The site on this target, a nuclear transport factor 2 family protein from Actinomycetes, posed a problem of mixed chemistry. Its helices presented leucines and a tryptophan alongside several aspartates, while a nearby loop carried a lysine and an arginine. A nanobody had to cover the greasy surface while accommodating charges of both signs.

Target sequence: MRITVPDDCGNSPRNLLVSQLSVDWAAGNLDDVRAWLADDVRWEVLGDPGRDVEGALSLPRDVQEVEVYTAINHGKAASCNGCLVTPTEQIDFCHVFRFSGVAKTARIVHIRTYLVRS

Starting nanobody: QVQLVESGGGLVQPGGSLRLSCAASGFTILVASVGWFRQDPGKEREFVAALAVLDGETAYADSVKGRFTISRDNAKNTLYLQMNNPKPEDTAVYYCARFFGPGDYGGSSTPSYWGQGTQVTVSS

The two are predicted to dock like this:
């Protein structure tokens, strides 16, 4: 899988973290993503109310390329957007994360994911 | 793809020094907990040293404390193990590894990725 992450100065470690989490999600490195999730995490994929956390974790399949566009954070919130390329489609994604606190080791308690397929 | 590539292994005399390198690709070493393990033939891999995610706190196995130093160069995306005063019992294949999650290398001690390993031989 080809990985592109912007060379901007994300001086905030949380921006780097959510970029890496998005890359791990795209690559199917699910244990690495799961390890950042709180035990009672909520993961909402917009328009897909029946999907549980494991379904959201394993949503990307056969990803050949991932590109991260932007990562931002403020307080307990962070967001990362980009795109996935598979043999059959391109999927633009945006994850909005909420952490349990501002500590570096705080776990993710909520993710809202927006997908646009083309 | 996540890759870890070790280099710098070889033959070293007791009391000498050797520096191992691990070039990482497919992730940024700044936001990962990373470390070194080693394996004698016929034994399980054992922990040597780790850097914790985000704050760079270090941990060492008791057998290497004061002799080995873990460090990183974030600009080169490279992890190092400086091996000073090596002993014959330090002879092993050394592996670079990436751990799960935000904690210390502790409770989930199974790394998510491994390098291919580099042989270190300390002459007796």
């Amino acid at each position: 899988m080809r990985i592109t992450v912007p060379d901007d100065c994300g001086n905030s470690p949380r921006n780097l973290l959510v970029s890496q989490l998005s890359v791990d999600w795209a690559a199917g490195n699910l244990d690495d993503v799961r390890a950042w999730l709180a035990d009672d995490v909520r993961w909402e994929v917009l328009g897909d109310p029946g999907r549980d956390v494991e379904g959201a974790l394993s949503l990307p399949r056969d990803v050949q390329e991932v590109e991260v566009y932007t990562a931002i954070n403020h307080g307990k919130a962070a967001s990362c957007n980009g795109c996935l390329v598979t043999p059959t489609e391109q999927i633009d994604f945006c994850h909005v994360f909420r952490f349990s606190g501002v500590a570096k080791t705080a776990r993710i308690v909520h993710i809202r994911t927006y997908l646009v397929r083309s | 793809q996540v890759q870890l590539v070790e280099s710098g292994g070889g033959l070293v005399q007791p009391g000498g020094s050797l520096r191992l390198s691990c070039a990482a690709s497919g992730f940024t070493i700044l936001v990962a907990s990373v470390g070194w393990f080693r394996q004698d033939p016929g034994k399980e891999r054992e922990f040597v040293a780790a850097l914790a995610v985000l704050d760079g706190e270090t941990a060492y196995a008791d057998s290497v404390k004061g002799r080995f130093t873990i460090s990183r160069d974030n600009a080169k995306n490279t992890l190092y193990l400086q091996m000073n005063n090596p002993k014959p019992e330090d002879t092993a294949v050394y592996y670079c590894a990436r751990f799960f999650g935000p904690g210390d290398y502790g409770g989930s001690s199974t790394p998510s990725y491994w390098g291919q390993g580099t042989q270190v031989t300390v002459s007796s």

All structures and changes in binding here came from computation, not measurement. Residues are numbered sequentially along each chain, without an antibody scheme, and the parent is the best design at each point.

## Candidate 1: V31M

Binder Val31, in CDR1, rested against Leu16, Leu17 and Gln20 of a target helix. The V31M variant was predicted to lose affinity, and the parent stayed. No reliable pose emerged, so it is only an inference that methionine was too long for the space.

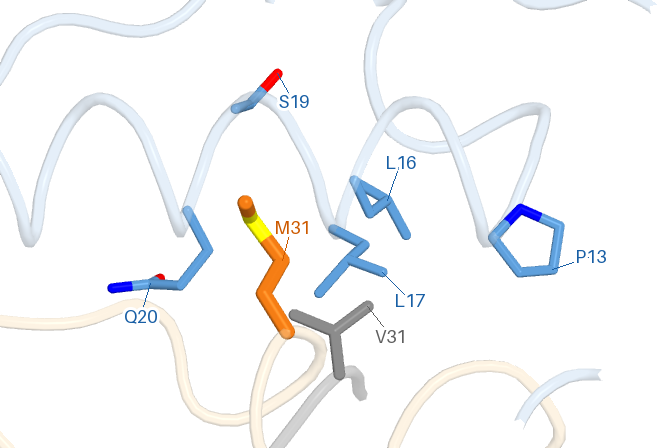
V31M near target Leu16, Leu17 and Gln20, with the old side chain gray, the new one orange and target residues blue. Throughout, dashed lines are the polar contacts of just the one model drawn; the text counts only contacts that most of the models share.

## Candidate 2: L54Y

Binder Leu54, in CDR2, lay against target Pro13 and Lys104. Between the parent and the L54Y variant, neither was the clearly better predicted binder, so leucine remained. Tyrosine kept those contacts and also reached target Leu17 and Trp36. There was apparently room for a ring, but the extra contact brought no evident benefit.

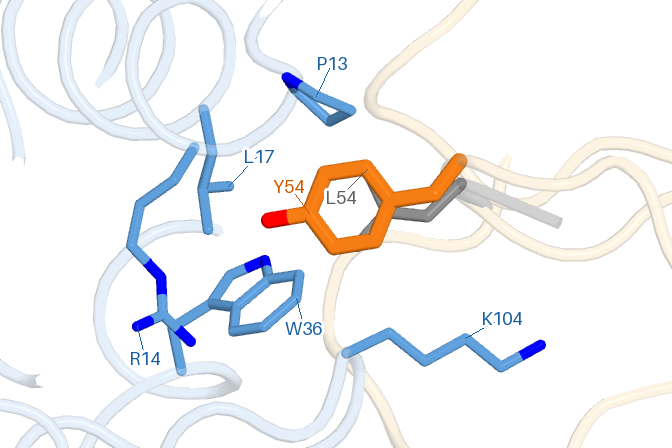
L54Y among target Pro13, Leu17, Trp36 and Lys104.

## Candidate 3: F100L

In CDR3, binder Phe100 leaned on target Asp31 and Asp32. F100L was likely an improvement, and the variant became the parent. Leucine touched the same aspartates, while binder Asp55 gained contact with target Lys104. A smaller aliphatic group may have sat more easily beside carboxylates than an electron-rich aromatic face did.

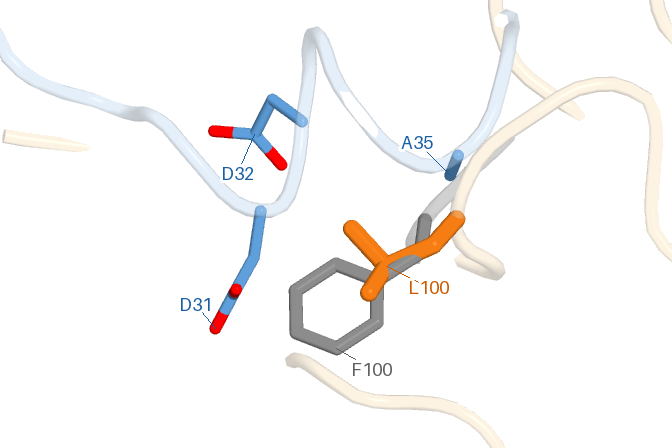
F100L beside target Asp31, Asp32 and Ala35.

## Candidate 4: G56R

Binder Gly56, in CDR2, had no consistent contact with the target. With G56R, engagement likely faded, and the swap was dropped. The arginine found no steady partner, and the pose moved. Binder Arg98 gained a salt bridge to target Asp24, but binder Asp55 and Pro102 lost their packing against target Lys104 and Arg107, respectively. Perhaps the turn needed glycine's flexibility.

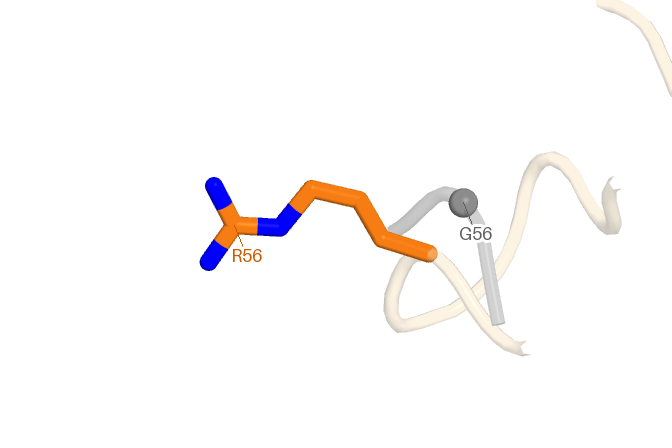
G56R, with the old binder overlaid on the new pose and no target residue near enough to draw.

## Candidate 5: V31M, P102G

This candidate paired V31M, at the contact with target Leu16, Leu17 and Gln20, with P102G in CDR3, where proline had met target Trp36, Thr105 and Arg107. The variant was predicted to lose a great deal of affinity and was set aside. It gave no trustworthy pose. Glycine could have loosened the loop and removed packing surface, but its effect could not be separated from methionine's.

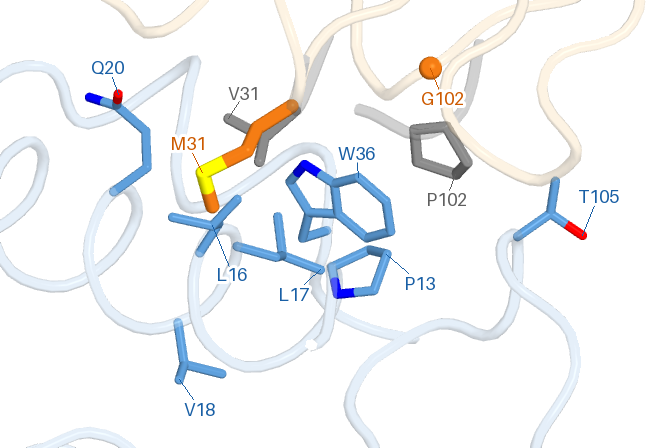
V31M and P102G overlaid on the earlier pose, near target Leu16, Leu17, Gln20, Trp36 and Thr105.

## Candidate 6: V31M

V31M came up alone again, now on the Leu100 parent, whose valine still touched target Leu16, Leu17 and Gln20. Of the two, the parent was by far the better predicted binder and was retained. Methionine reached the same residues, but the backbone hydrogen bond between binder Thr28 and target Gln20 disappeared. The longer side chain plausibly nudged CDR1 away from the helix.

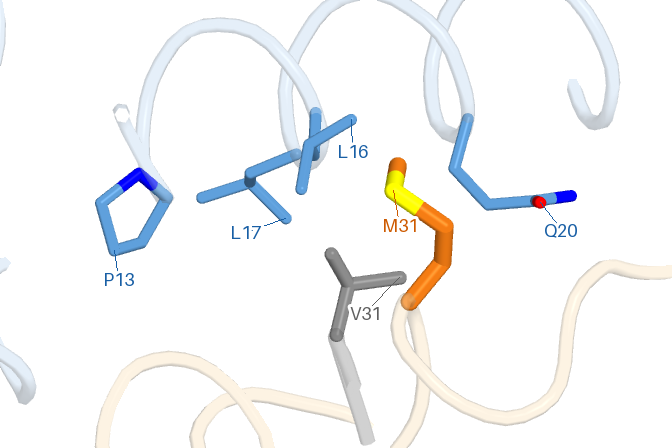
V31M against target Pro13, Leu16, Leu17 and Gln20.

## Candidate 7: T28V, V53A, D55E

Binder Thr28, in CDR1, made that backbone hydrogen bond to target Gln20. In CDR2, Val53 touched target Trp36, and Asp55 lay against target Lys104 in a salt bridge. Together, T28V, V53A and D55E were likely a large improvement, and all were carried forward.

Val28 kept the backbone bond, Ala53 still met the tryptophan, and Glu55 held the lysine through a backbone hydrogen bond instead. Binder Leu54 now also reached target Leu17 and Trp36. Trimming residue 53 may have let CDR2 settle closer, although no swap was tested alone.

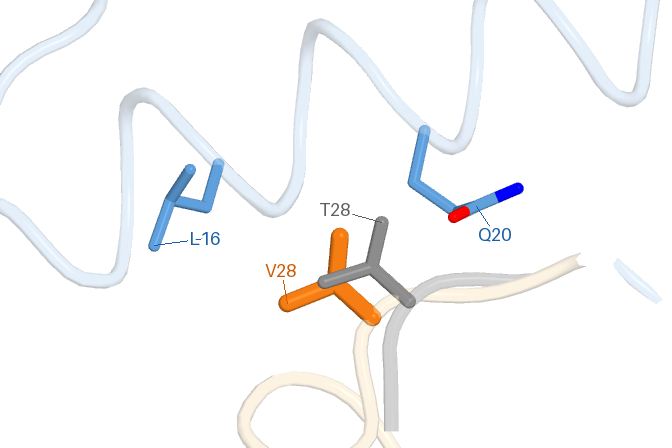
T28V beside target Leu16 and Gln20.

## Candidate 8: F99I, G103Y

Both swaps fell in CDR3, where Phe99 had no stable target contact and Gly103 only grazed target Thr105. With F99I and G103Y, engagement likely intensified, and this variant became the parent.

Neither new side chain added contact. Elsewhere, binder Arg98 gained a salt bridge to target Asp24 and packing against target Asp32, whose hydrogen bond passed from binder Tyr113 to Ser112. Binder Leu30 left target Pro13, and binder Leu54 left target Trp36. The benefit may therefore have been indirect, through the shape of CDR3.

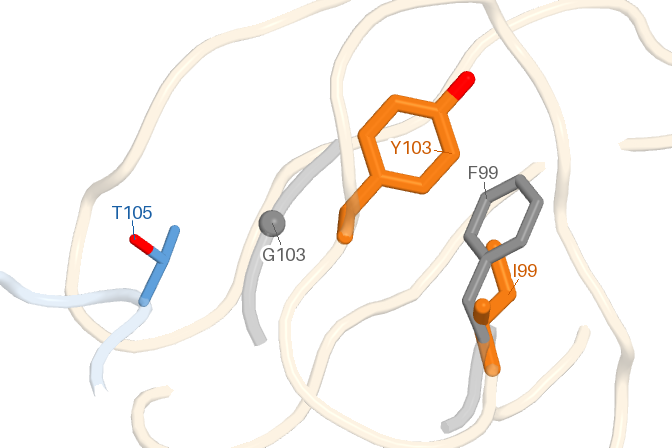
G103Y and F99I, shown with target Thr105.

## Candidate 9: L54R

Binder Leu54 now nestled among target Pro13, Leu17 and Lys104, with a backbone hydrogen bond to the lysine. The L54R variant suffered a large loss of predicted affinity and was discarded. Arginine merely brushed target Leu16. Binder Ala53 and Tyr113 lost their packing against target Trp36 and Asn29, respectively, although binder Glu57 gained a salt bridge to target Lys104. Since tyrosine had been tolerated, the trouble was probably less bulk than positive charge in a greasy spot beside a lysine.

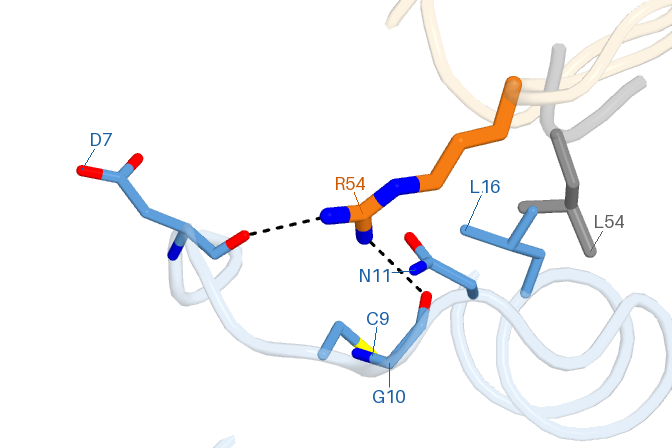
L54R, with the old binder overlaid on the new pose, near target Asp7, Asn11 and Leu16.

## Candidate 10: R98T

Binder Arg98, in CDR3, formed salt bridges with target Asp24 and Asp32 and lay along the latter. Against the R98T variant, the parent was much the stronger predicted binder, and it stayed. Threonine made no lasting target contact. Binder Tyr113 also lost its packing against target Asn29, while binder Leu54 regained target Trp36. A short, neutral side chain presumably could neither reach nor balance the acidic patch.

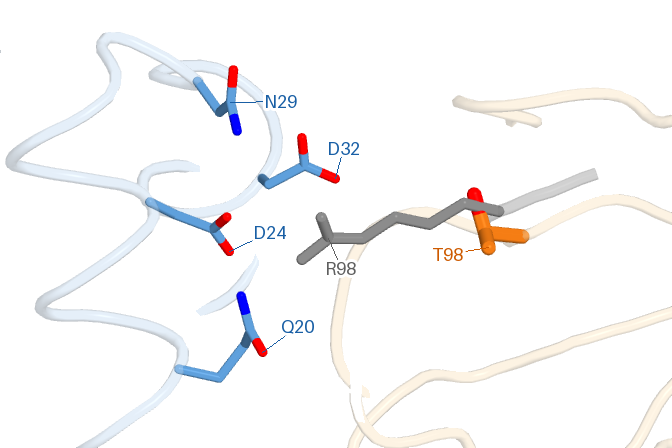
R98T near target Gln20, Asp24, Asn29 and Asp32.

## Candidate 11: A53V, G56D, P102V

Binder Ala53 touched target Trp36, binder Gly56 skimmed target Lys104, and binder Pro102 sat against target Trp36, Thr105 and Arg107. The combination of A53V, G56D and P102V was likely a major setback and was not kept. Both valines preserved the earlier partners, and Asp56 had no steady one, so the contacts explained little. Replacing glycine and proline may have disturbed the loop backbones.

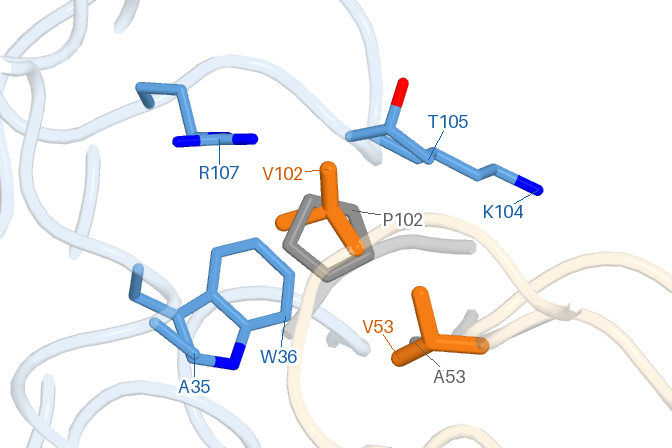
P102V and A53V around target Trp36, Lys104, Thr105 and Arg107.

## Candidate 12: P102F, Y113M

P102F replaced the proline lying against target Trp36, Thr105 and Arg107, and Y113M replaced a CDR3 tyrosine that touched and hydrogen-bonded to target Asn29. Engagement likely fell away sharply, leaving the parent in place. Phe102 kept proline's partners, but Met113 had no steady contact, and binder Leu54 traded target Pro13 for Trp36. The missing hydrogen bond, the loss of proline's rigidity or both could have been responsible.

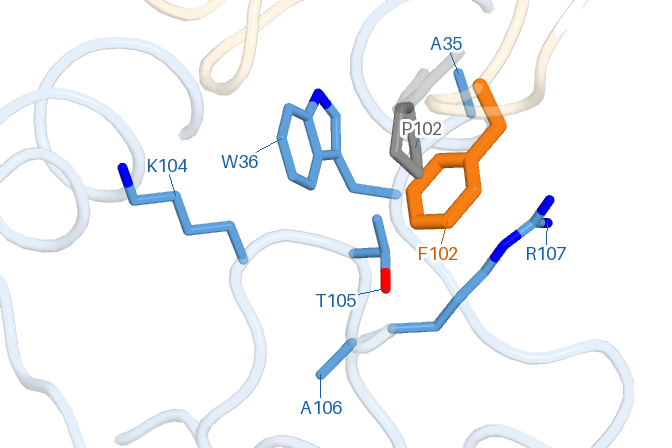
P102F beside target Trp36, Thr105 and Arg107.

## Candidate 13: V31A, L54A, R98S

These swaps shortened a side chain in each CDR. Val31 had faced target Leu16, Leu17 and Gln20; Leu54, target Pro13, Leu17 and Lys104; and Arg98, target Asp24 and Asp32. The variant's computed affinity dropped steeply, and it went no further. No dependable pose was found. Removing nonpolar packing and charge pairing together probably left too little to locate the binder.

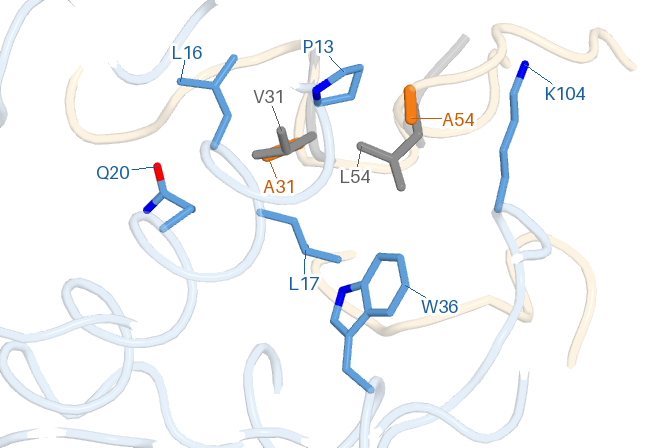
V31A and L54A overlaid on the earlier pose, near target Pro13, Leu16, Leu17, Gln20 and Lys104.

## Candidate 14: V28H, G101W

Binder Val28 had a backbone hydrogen bond to target Gln20, and Gly101 in CDR3 lightly touched target Ala35 and Trp36. Compared with the variant carrying V28H and G101W, the parent was predicted to bind far better and was kept.

In a displaced pose, His28 met target Ile3 and Val5, and Trp101 lay against target Trp36. Binder Leu54 lost target Pro13, and binder Pro102 lost target Thr105 and Arg107. Either larger side chain might have levered the binder out of position.

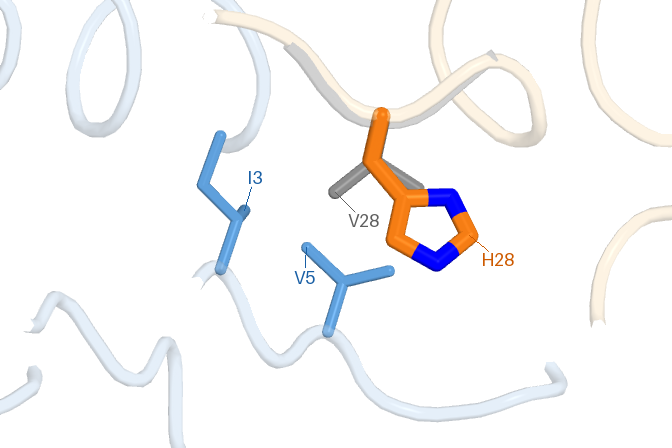
V28H, with the old binder overlaid on the new pose, beside target Ile3 and Val5.

## Candidate 15: R98M, L100V, S112K

In CDR3, Arg98 paired with target Asp24 and Asp32, Leu100 covered target Asp31, Asp32 and Ala35, and Ser112 hydrogen-bonded to target Asp32. R98M, L100V and S112K together were likely a severe setback, and the parent stood.

Met98 had no stable partner, Val100 reached only target Asp32, and Lys112 formed a salt bridge to that aspartate. Binder Tyr113 switched from target Asn29 to Asp32, while binder Phe27 and Leu54 picked up target Gln20 and Trp36, respectively. The relocated positive charge apparently could not offset the combined losses.

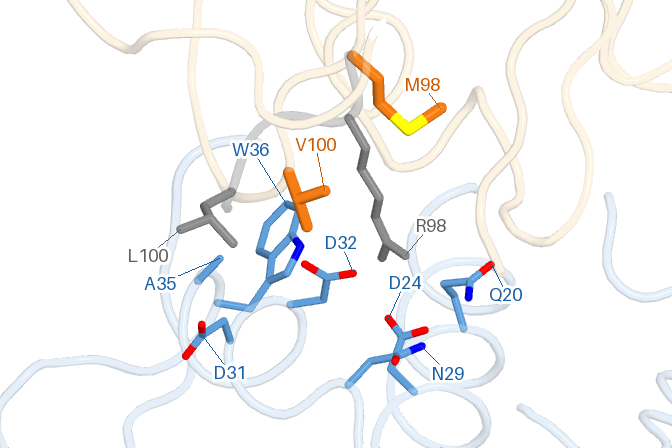
L100V and R98M near target Asp24, Asp31, Asp32 and Ala35.

## What this target wants

The best design was candidate 8, carrying T28V, V53A, D55E, F99I, F100L and G103Y. It was predicted to bind far better than the starting nanobody, with a confidently modelled interface.

Final sequence: QVQLVESGGGLVQPGGSLRLSCAASGFVILVASVGWFRQDPGKEREFVAALAALEGETAYADSVKGRFTISRDNAKNTLYLQMNNPKPEDTAVYYCARILGPYDYGGSSTPSYWGQGTQVTVSS

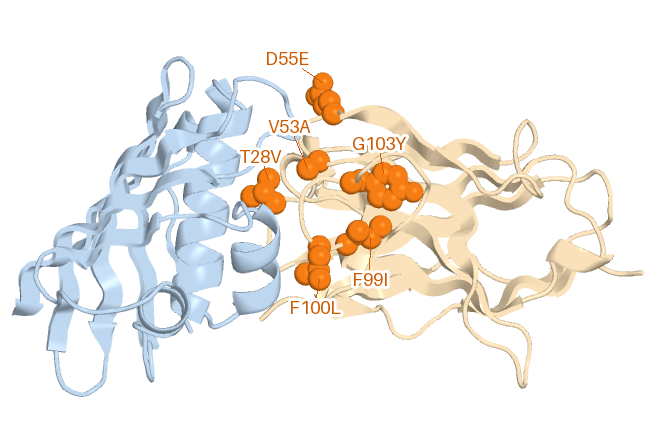
The final complex, with the target pale blue, the binder pale orange and side chains that differ from the start as orange spheres.

At the acidic patch, the predictions favor a long, positive side chain at binder position 98, where arginine spanned target Asp24 and Asp32. Beside it they prefer leucine to phenylalanine at position 100, with binder Ser112 and Tyr113 supplying hydrogen bonds to target Asp32 and Asn29.

On the greasy surface, they favor a compact valine at binder position 31 against target Leu16 and Leu17, and leucine or tyrosine at 54 between target Pro13 and Lys104. Binder Ala53 and Pro102 covered target Trp36, though support for these small side chains came only from combined swaps. Binder residues 28 and 55 added backbone hydrogen bonds to target Gln20 and Lys104.

The predictions argue against methionine at binder position 31, arginine at 54 or 56, and removing Arg98. More tentatively, they favor leaving binder Gly101 and Pro102 alone, since added bulk or freedom there may disturb how CDR3 sits on the target.